Mutating a minibinder against flagellar protein FliT

The target was the bacterial flagellar protein FliT.

Target sequence: MIGLLASLLDTYATIDTITETLIDALEQNRFELVDDLVDQRADLIELAGVSLKSLGDVSPEPLPNEVSDALTHLISRDQRLRALIVSAVQANDNQLAQVRGSRARLGSYQVHNPDVPELVDRRG

Starting binder sequence: MKEIKKLLKYINKIEREIPRKRKKVEKDDKDPQDLFEVFIQQYKILKGWVLVLLKNFKEIKKELEEDE

Every structure and outcome described here is a computer prediction, not a laboratory measurement.

1. Carrying glutamate in place of Met1, valine in place of Phe36 and valine in place of Leu53, the binder was predicted to be weaker than the running best, then the starting design. Both valines sat on the binder's second helix. Phe36 had lain against target Ile45, Ala48, Gly49, Leu52 and Leu71, but valine reached only Leu71, while Val53 lost target Ile85. A new salt bridge from the terminal Glu1 to target Arg100 apparently could not repay the lost hydrophobic packing.

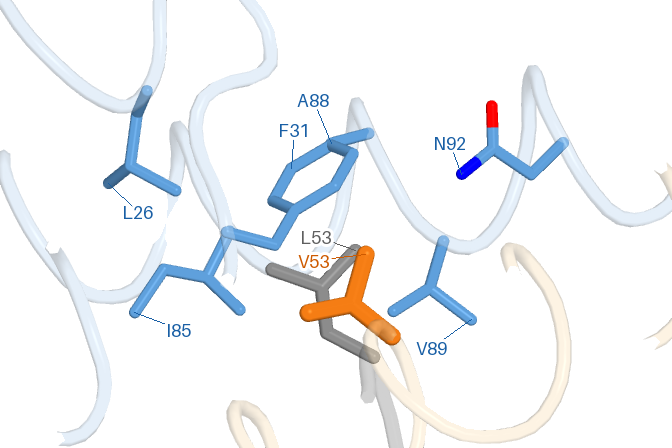
Valine in place of Leu53 near target Phe31, Ile85, Ala88 and Val89, with the old side chain gray, the new one orange and target residues blue. Only one of the repeated predictions is pictured each time, with dashes for its possible hydrogen bonds; only those that persist from model to model count as bonds in the text.

2. With serine in place of Lys9, isoleucine in place of Leu35 and valine in place of Phe36, affinity was expected to fall. Position 9, on the first helix, had no lasting contact either way. Ile35 kept target Leu71 but lost Ser68 and Ile75, and Val36 held only target Leu52. The binder's loop also gave up its backbone hydrogen bond from Lys30 to target Ser68, suggesting that this end of the interface had loosened.

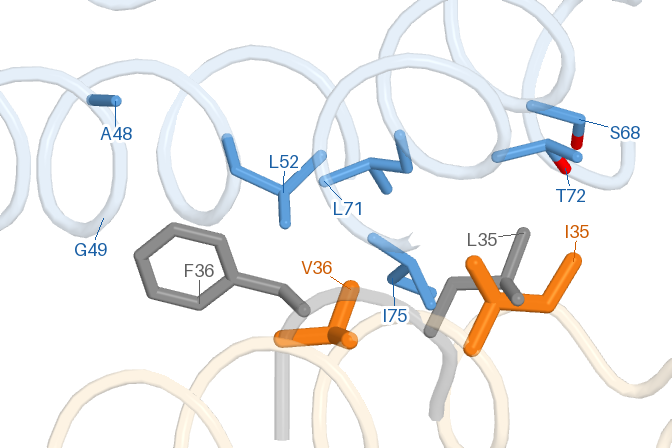
Isoleucine in place of Leu35 and valine in place of Phe36, with target Leu52, Ser68, Leu71 and Ile75.

3. For alanine in place of Leu53, isoleucine in place of Leu54 and glutamine in place of Leu64, the prediction was that binding went down. Leu53 had nestled among target Phe31, Ile85, Ala88 and Val89, whereas alanine only grazed that surface. Ile54 still met target Asp35, and position 64 stayed marginal, so the emptied hydrophobic site was the likeliest cause.

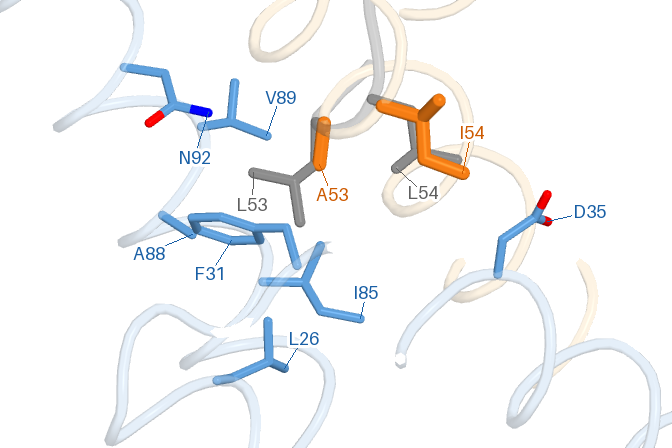
Alanine in place of Leu53 and isoleucine in place of Leu54, with target Phe31, Asp35, Ile85 and Val89.

4. Carrying glutamine in place of Phe36, alanine in place of Tyr43 and phenylalanine in place of Leu53, the mutant was predicted to bind much like the running best. Gln36 kept much of the ring's packing and hydrogen-bonded to target Tyr12 and the backbone of Ile45. Ala43 largely withdrew from target Ala42 and Ile45, while Phe53 kept leucine's partners and added target Asn92. Gains and losses may have cancelled, and the starting design stayed.

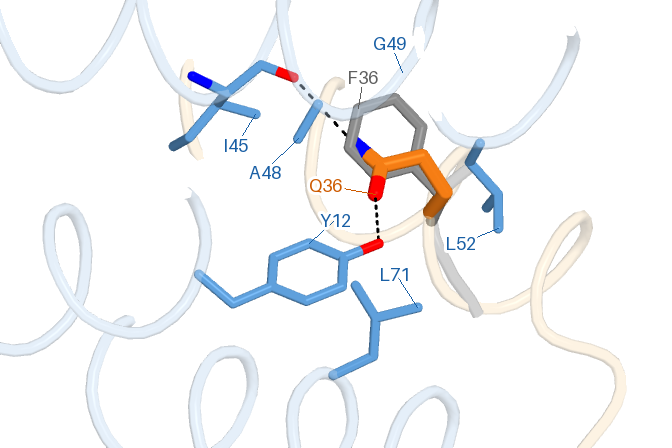
Glutamine in place of Phe36, with target Tyr12, Ile45, Leu52 and Leu71.

5. With asparagine in place of Leu35, leucine in place of Phe39 and isoleucine in place of Val52, modelled affinity fell. Asn35 lost target Ser68 and Ile75, Leu39 no longer reached target Asp78, and Ile52 simply kept target Val89. The hydrogen bond from the binder's Lys30 went again. A polar side chain at 35 and a smaller one at 39 probably covered this mostly nonpolar surface less well.

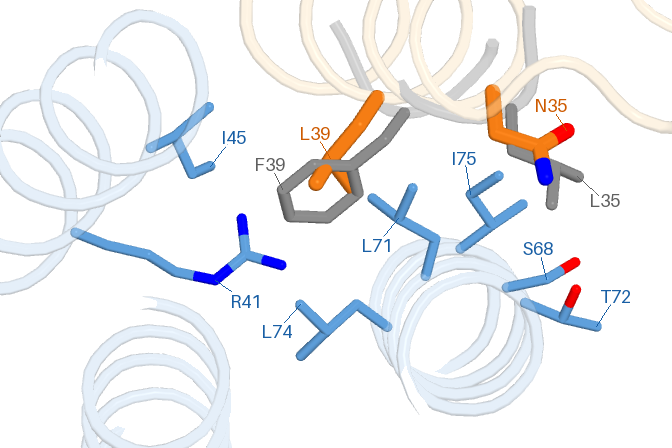
Asparagine in place of Leu35 and leucine in place of Phe39, with target Ile45, Ser68, Leu71 and Ile75.

6. For phenylalanine in place of Leu8, valine in place of Phe36 and valine in place of Trp49, predicted binding was sharply down. The mutant could not be placed reliably on the target, so its contacts were unknown. Leu8 had not been a regular contact, but Trp49 had covered target Arg82, Ile85, Val86 and Val89. Removing that ring together with Phe36 plausibly cost the helix its main anchorage.

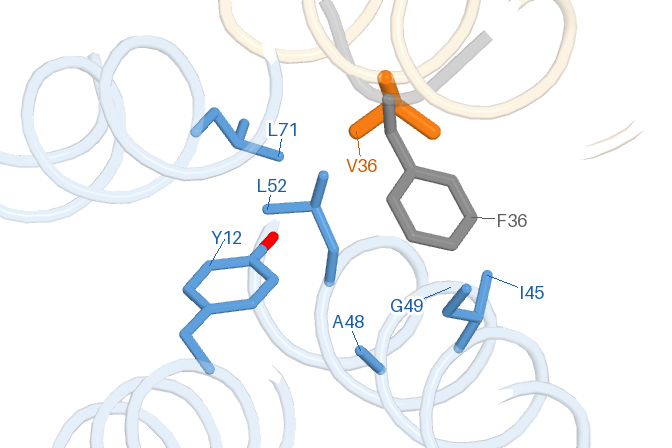
Valine in place of Phe36, with target Ile45, Ala48, Gly49, Leu52 and Leu71.

7. Carrying lysine in place of Arg22, phenylalanine in place of Tyr43 and valine in place of Leu54, the binder was computed to be no different from the running best, which was retained. Position 22 remained peripheral. Phe43 kept target Ala42 and Ile45 and added Val38 and Arg41, so the tyrosine hydroxyl seemed dispensable. Val54 drew back from target Asp35.

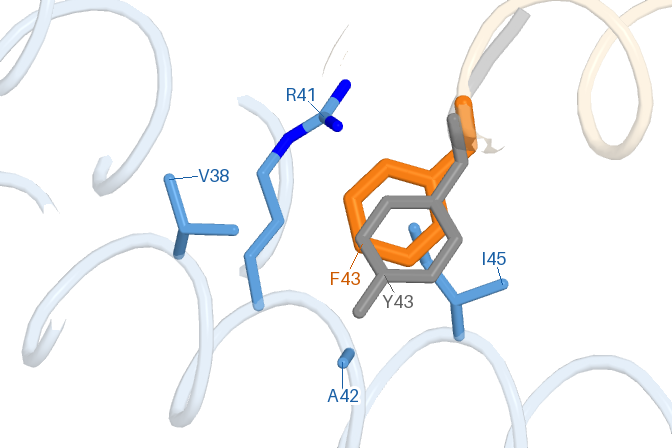
Phenylalanine in place of Tyr43, with target Val38, Arg41, Ala42 and Ile45.

8. With leucine in place of Val38 and glutamine in place of Leu46, affinity was predicted to rise, and this mutant became the running best. Leu38 rested on target Ile75, as valine had. Leu46, midway along the second helix, had lain against target Leu81, Arg82 and Ile85. Glutamine kept Leu81 and Arg82 and formed hydrogen bonds to target Arg41 and the backbone of Asp78. An amide probably suited this partly charged site, although either mutation could have supplied the gain.

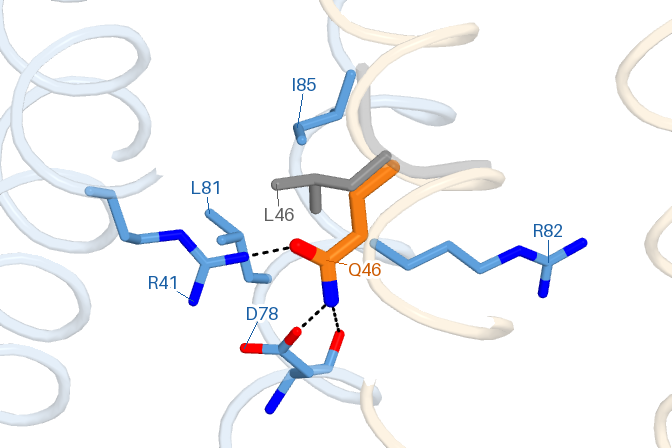
Glutamine in place of Leu46, with target Arg41, Asp78, Leu81 and Arg82.

9. For lysine in place of Leu8, alanine in place of Tyr43 and asparagine in place of Asp67, predicted binding was up, and all three were carried forward. Lys8 reached from the first helix to form a salt bridge with target Asp93. Ala43 gave up tyrosine's packing, perhaps letting its neighbours settle closer: the binder's Phe39 gained target Ile15, Ile40 gained target Ile45, and Gln42 hydrogen-bonded to target Asp78. Gln46 lost its bond to target Arg41, and position 67 still only brushed target Val99.

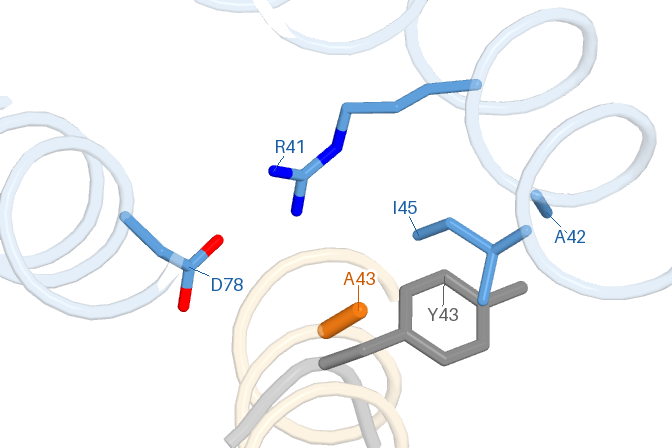
Alanine in place of Tyr43, with target Arg41, Ala42, Ile45 and Asp78.

10. Carrying serine in place of Gln46 and asparagine in place of Ile60, the mutant was predicted to match the running best, and was not kept. Serine preserved the hydrogen bond that Gln46 now made to target Asp78, though not its packing. Asn60 traded contact with target Gln95 and Leu96 for a hydrogen bond to Asn92. Polar bonding apparently sufficed here, perhaps helped by the binder's Ile45 and Trp49 closing on target Arg82.

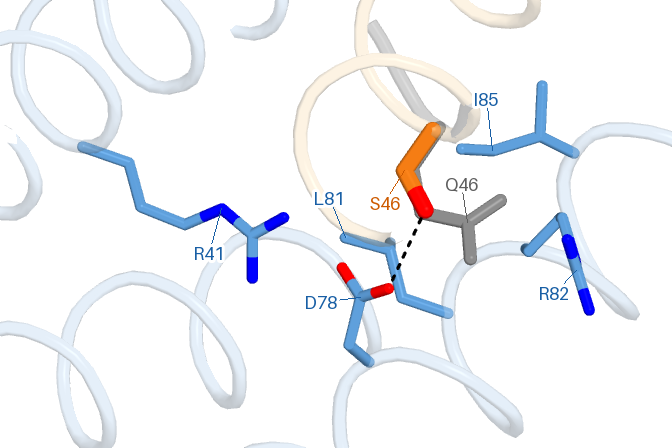
Serine in place of Gln46, with target Asp78, Leu81 and Arg82.

11. With leucine in place of Pro32, tyrosine in place of Phe39 and leucine in place of Phe57, affinity was expected to fall steeply. No dependable binding arrangement emerged. Pro32 had met target Leu63 and Val67 at the start of the second helix, Phe57 had met target Phe31 and Asn92, and Phe39 had been surrounded by target Ile15, Ile45, Leu74, Ile75 and Asp78. An added hydroxyl may have crowded that site, but the blame could not be assigned.

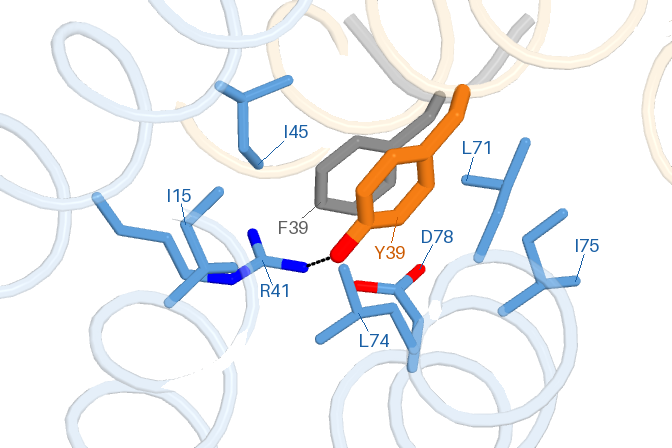
Tyrosine in place of Phe39, with target Ile15, Ile45, Leu74, Ile75 and Asp78.

12. For leucine in place of Ala43, lysine in place of Ile45 and alanine in place of Phe57, modelled binding was far down. Lys45 brought a positive charge close to target Arg82, and Ala57 all but lost target Phe31 and Asn92. Leu43 regained target Ala42 and Ile45, but the contacts of the binder's Phe39 with target Ile15 and Ile40 with target Ile45 disappeared. Repulsion and the missing ring were the likelier culprits, since bulk at 43 had been tolerated before.

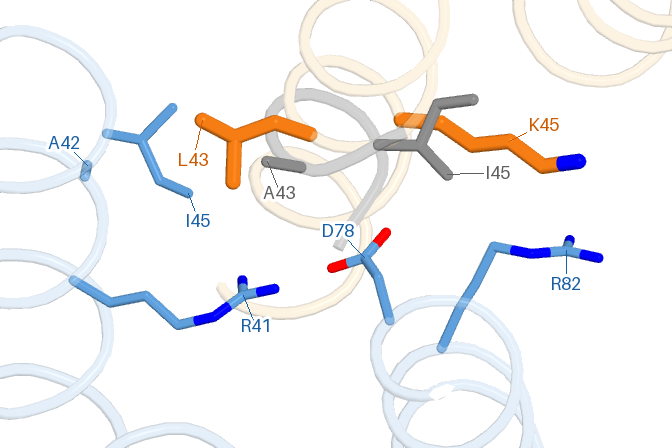
Leucine in place of Ala43 and lysine in place of Ile45, with target Ala42, Ile45 and Arg82.

13. Carrying tyrosine in place of Glu63 and methionine in place of Asn67, the binder was predicted to be about as strong as the running best, which stood. Near the end of the second helix, Tyr63 exchanged the salt bridge with target Arg100 for a hydrogen bond and spread onto target Leu96 and Arg103, apparently an even trade. Met67 remained at the fringe.

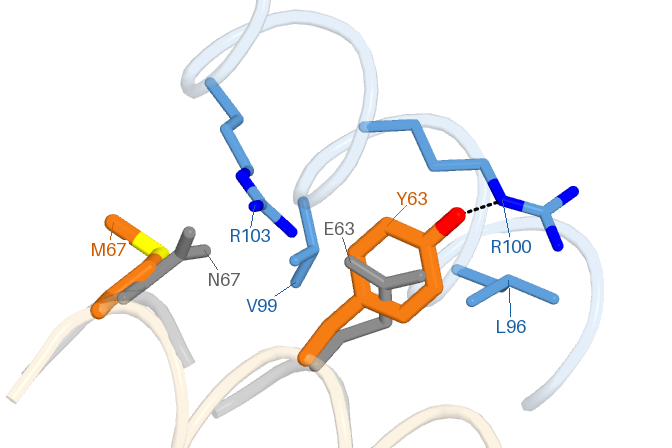
Tyrosine in place of Glu63 and methionine in place of Asn67, with target Leu96, Val99, Arg100 and Arg103.

14. With glutamine in place of Phe36, tyrosine in place of Gln46 and phenylalanine in place of Trp49, computed affinity dropped heavily. The local contacts did little to explain this. Gln36 bonded as in mutant 4, Tyr46 hydrogen-bonded to the backbone of target Asp78 and reached Ile85, and Phe49 kept tryptophan's partners. However, the binder's Gln42 lost its bond to the backbone of target Ile75, and Val50 and Val52 lost packing, so the helix may have sat less snugly.

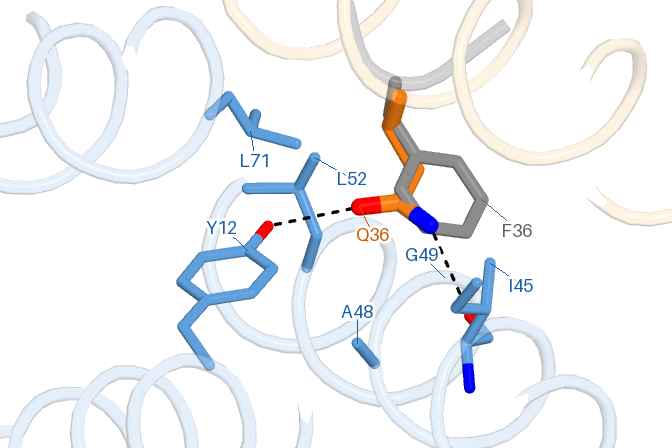
Glutamine in place of Phe36, with target Tyr12, Ile45, Ala48 and Leu71.

15. For asparagine in place of Arg22, lysine in place of Gln46 and threonine in place of Asn56, predicted binding was down by a wide margin. Lys46 formed a salt bridge with target Asp78 but also sat near target Arg41, where repulsion may have outweighed it. Thr56 lost asparagine's hydrogen bond to target Asp93, and Asn22 lost a glancing contact with target Gln79. The binder's Leu38 and Gln42 also let go of target Ile75.

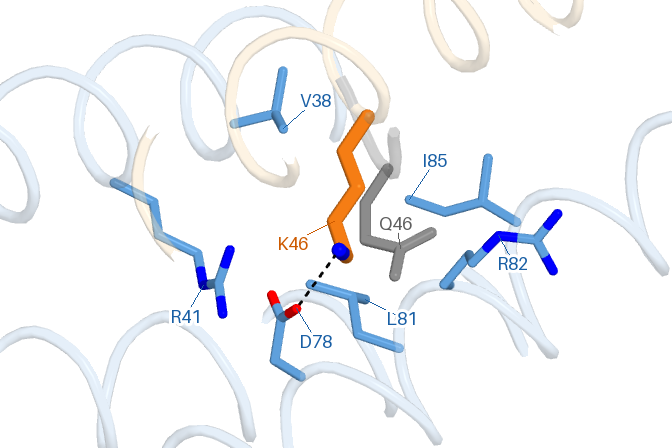
Lysine in place of Gln46, with target Arg41, Asp78, Leu81 and Arg82.

16. Carrying arginine in place of Lys44, phenylalanine in place of Leu54 and glutamine in place of Asn56, the mutant was predicted to be stronger, and it became the running best. Phe54 extended beyond target Asp35 onto the hydrophobic Phe31 and Val34. The longer Gln56 kept target Asn92 and the bond to Asp93, adding packing against Val89 and Leu96 and a hydrogen bond to the Val89 backbone. Arg44 merely skimmed target Glu46, so the other mutations probably mattered more.

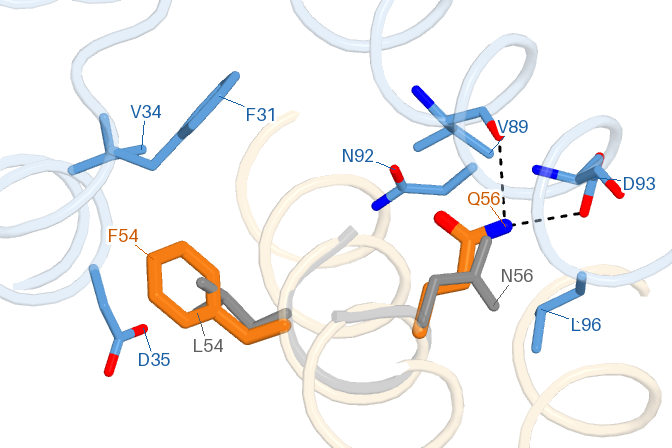
Phenylalanine in place of Leu54 and glutamine in place of Asn56, with target Phe31, Val34, Val89 and Asp93.

17. With aspartate in place of Glu15 and tyrosine in place of Phe54, affinity was expected to hold steady, and the running best was unchanged. Asp15, on the first helix, preserved the salt bridge to target Arg82. Tyr54 exchanged packing on target Phe31 and Val34 for a hydrogen bond to the Phe31 backbone, seemingly at no net cost.

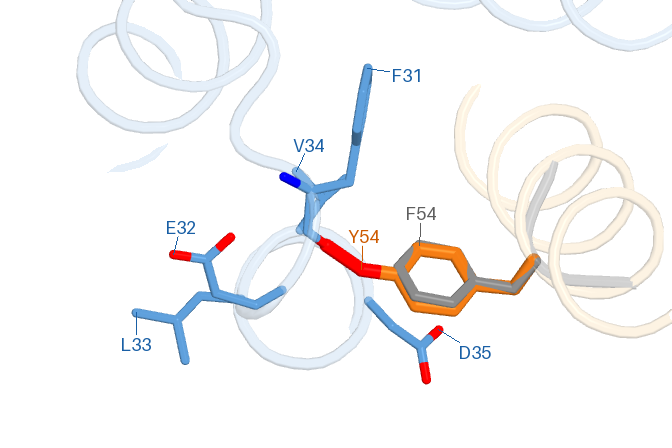
Tyrosine in place of Phe54, with target Phe31, Val34 and Asp35.

18. For valine in place of Leu38 and methionine in place of Glu63, predicted binding was down. Val38 still touched target Ile75. Met63 lay against target Val99 and Arg100 but forfeited the salt bridges to Arg100 and Arg103, and the binder's Glu59 lost its own bridge to Arg100. Unlike tyrosine, methionine offered no hydrogen bond in return, which may explain the drop, though the shorter residue at 38 could have contributed.

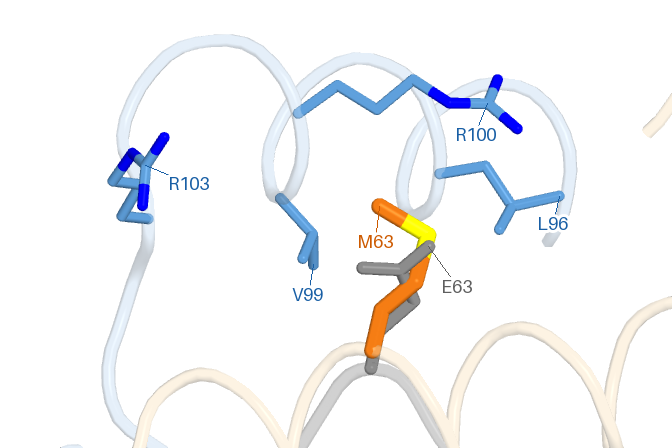
Methionine in place of Glu63, with target Val99, Arg100 and Arg103.

19. Carrying valine in place of Lys8, leucine in place of Phe39 and phenylalanine in place of Lys47, the binder was predicted to be much weaker. It also sat differently on the target. The salt bridges from Lys8 to target Asp93 and from Lys47 to target Asp39 were gone. Leu39 moved to target Ser68 and Leu71, while Phe47 took over target Ile45, Leu74 and Asp78, formerly partners of Phe39. That site may have drawn in the new ring and pulled the helix out of register.

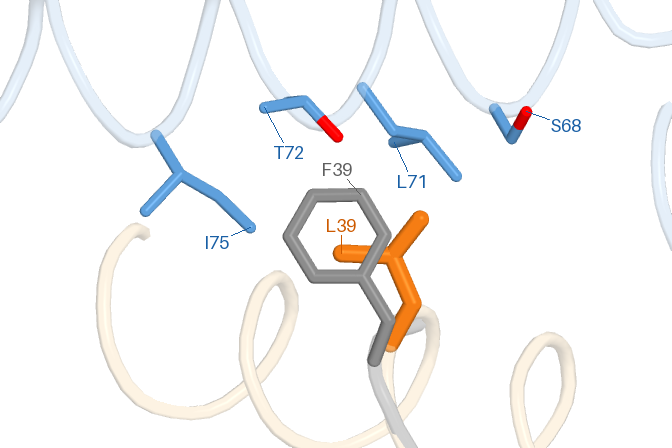
Leucine in place of Phe39, with the old binder overlaid on the new pose and target Ser68, Leu71, Thr72 and Ile75.

The best design was mutant 16, which combined the mutations of mutants 8, 9 and 16. It had a confidently modelled interface and was predicted to bind far better than the starting design.

Final binder sequence: MKEIKKLKKYINKIEREIPRKRKKVEKDDKDPQDLFELFIQQARIQKGWVLVLFKQFKEIKKELEENE

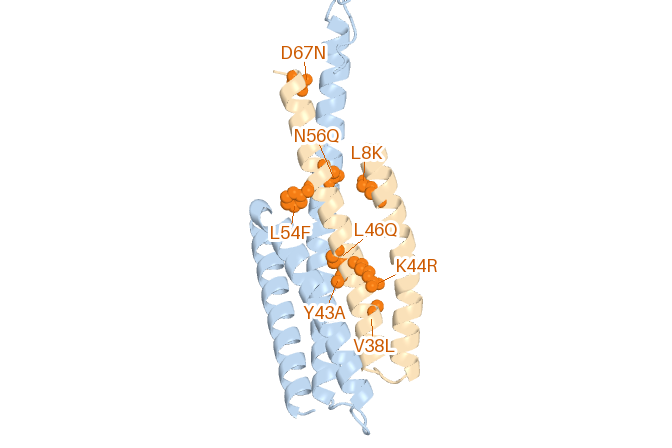
The final complex, with the target pale blue, the binder pale orange and side chains that differ from the start as orange spheres.

Overall, the predictions favored a long second helix anchored by large hydrophobic side chains. Leu35, Phe36, Leu38 and Phe39 covered the target surface around Ile45, Leu52, Leu71 and Ile75, while Trp49, Leu53, Phe54 and Phe57 covered that around Phe31, Val34, Val86 and Val89. Between these patches, neutral hydrogen-bonding residues at binder positions 42 and 46 suited target Asp78, and alanine was enough at 43. Farther along, glutamine at 56 suited target Val89 and Asp93. At the edges, the predictions favored complementary charge: the binder's Lys8 and Lys47 against target Asp93 and Asp39, an acid at 15 against target Arg82, and glutamates at 59, 63 and 66 against target Arg100 and Arg103, with tyrosine tolerated at 63.

The mutants predicted to be weaker suggested avoiding small side chains at binder positions 36, 49, 53 and 57, replacement of Leu35 or Phe39, lysine at 45 or 46 beside the target's arginines, and aromatic rings at 46 or 47. Since mutations always came in groups, each of these preferences remained an inference.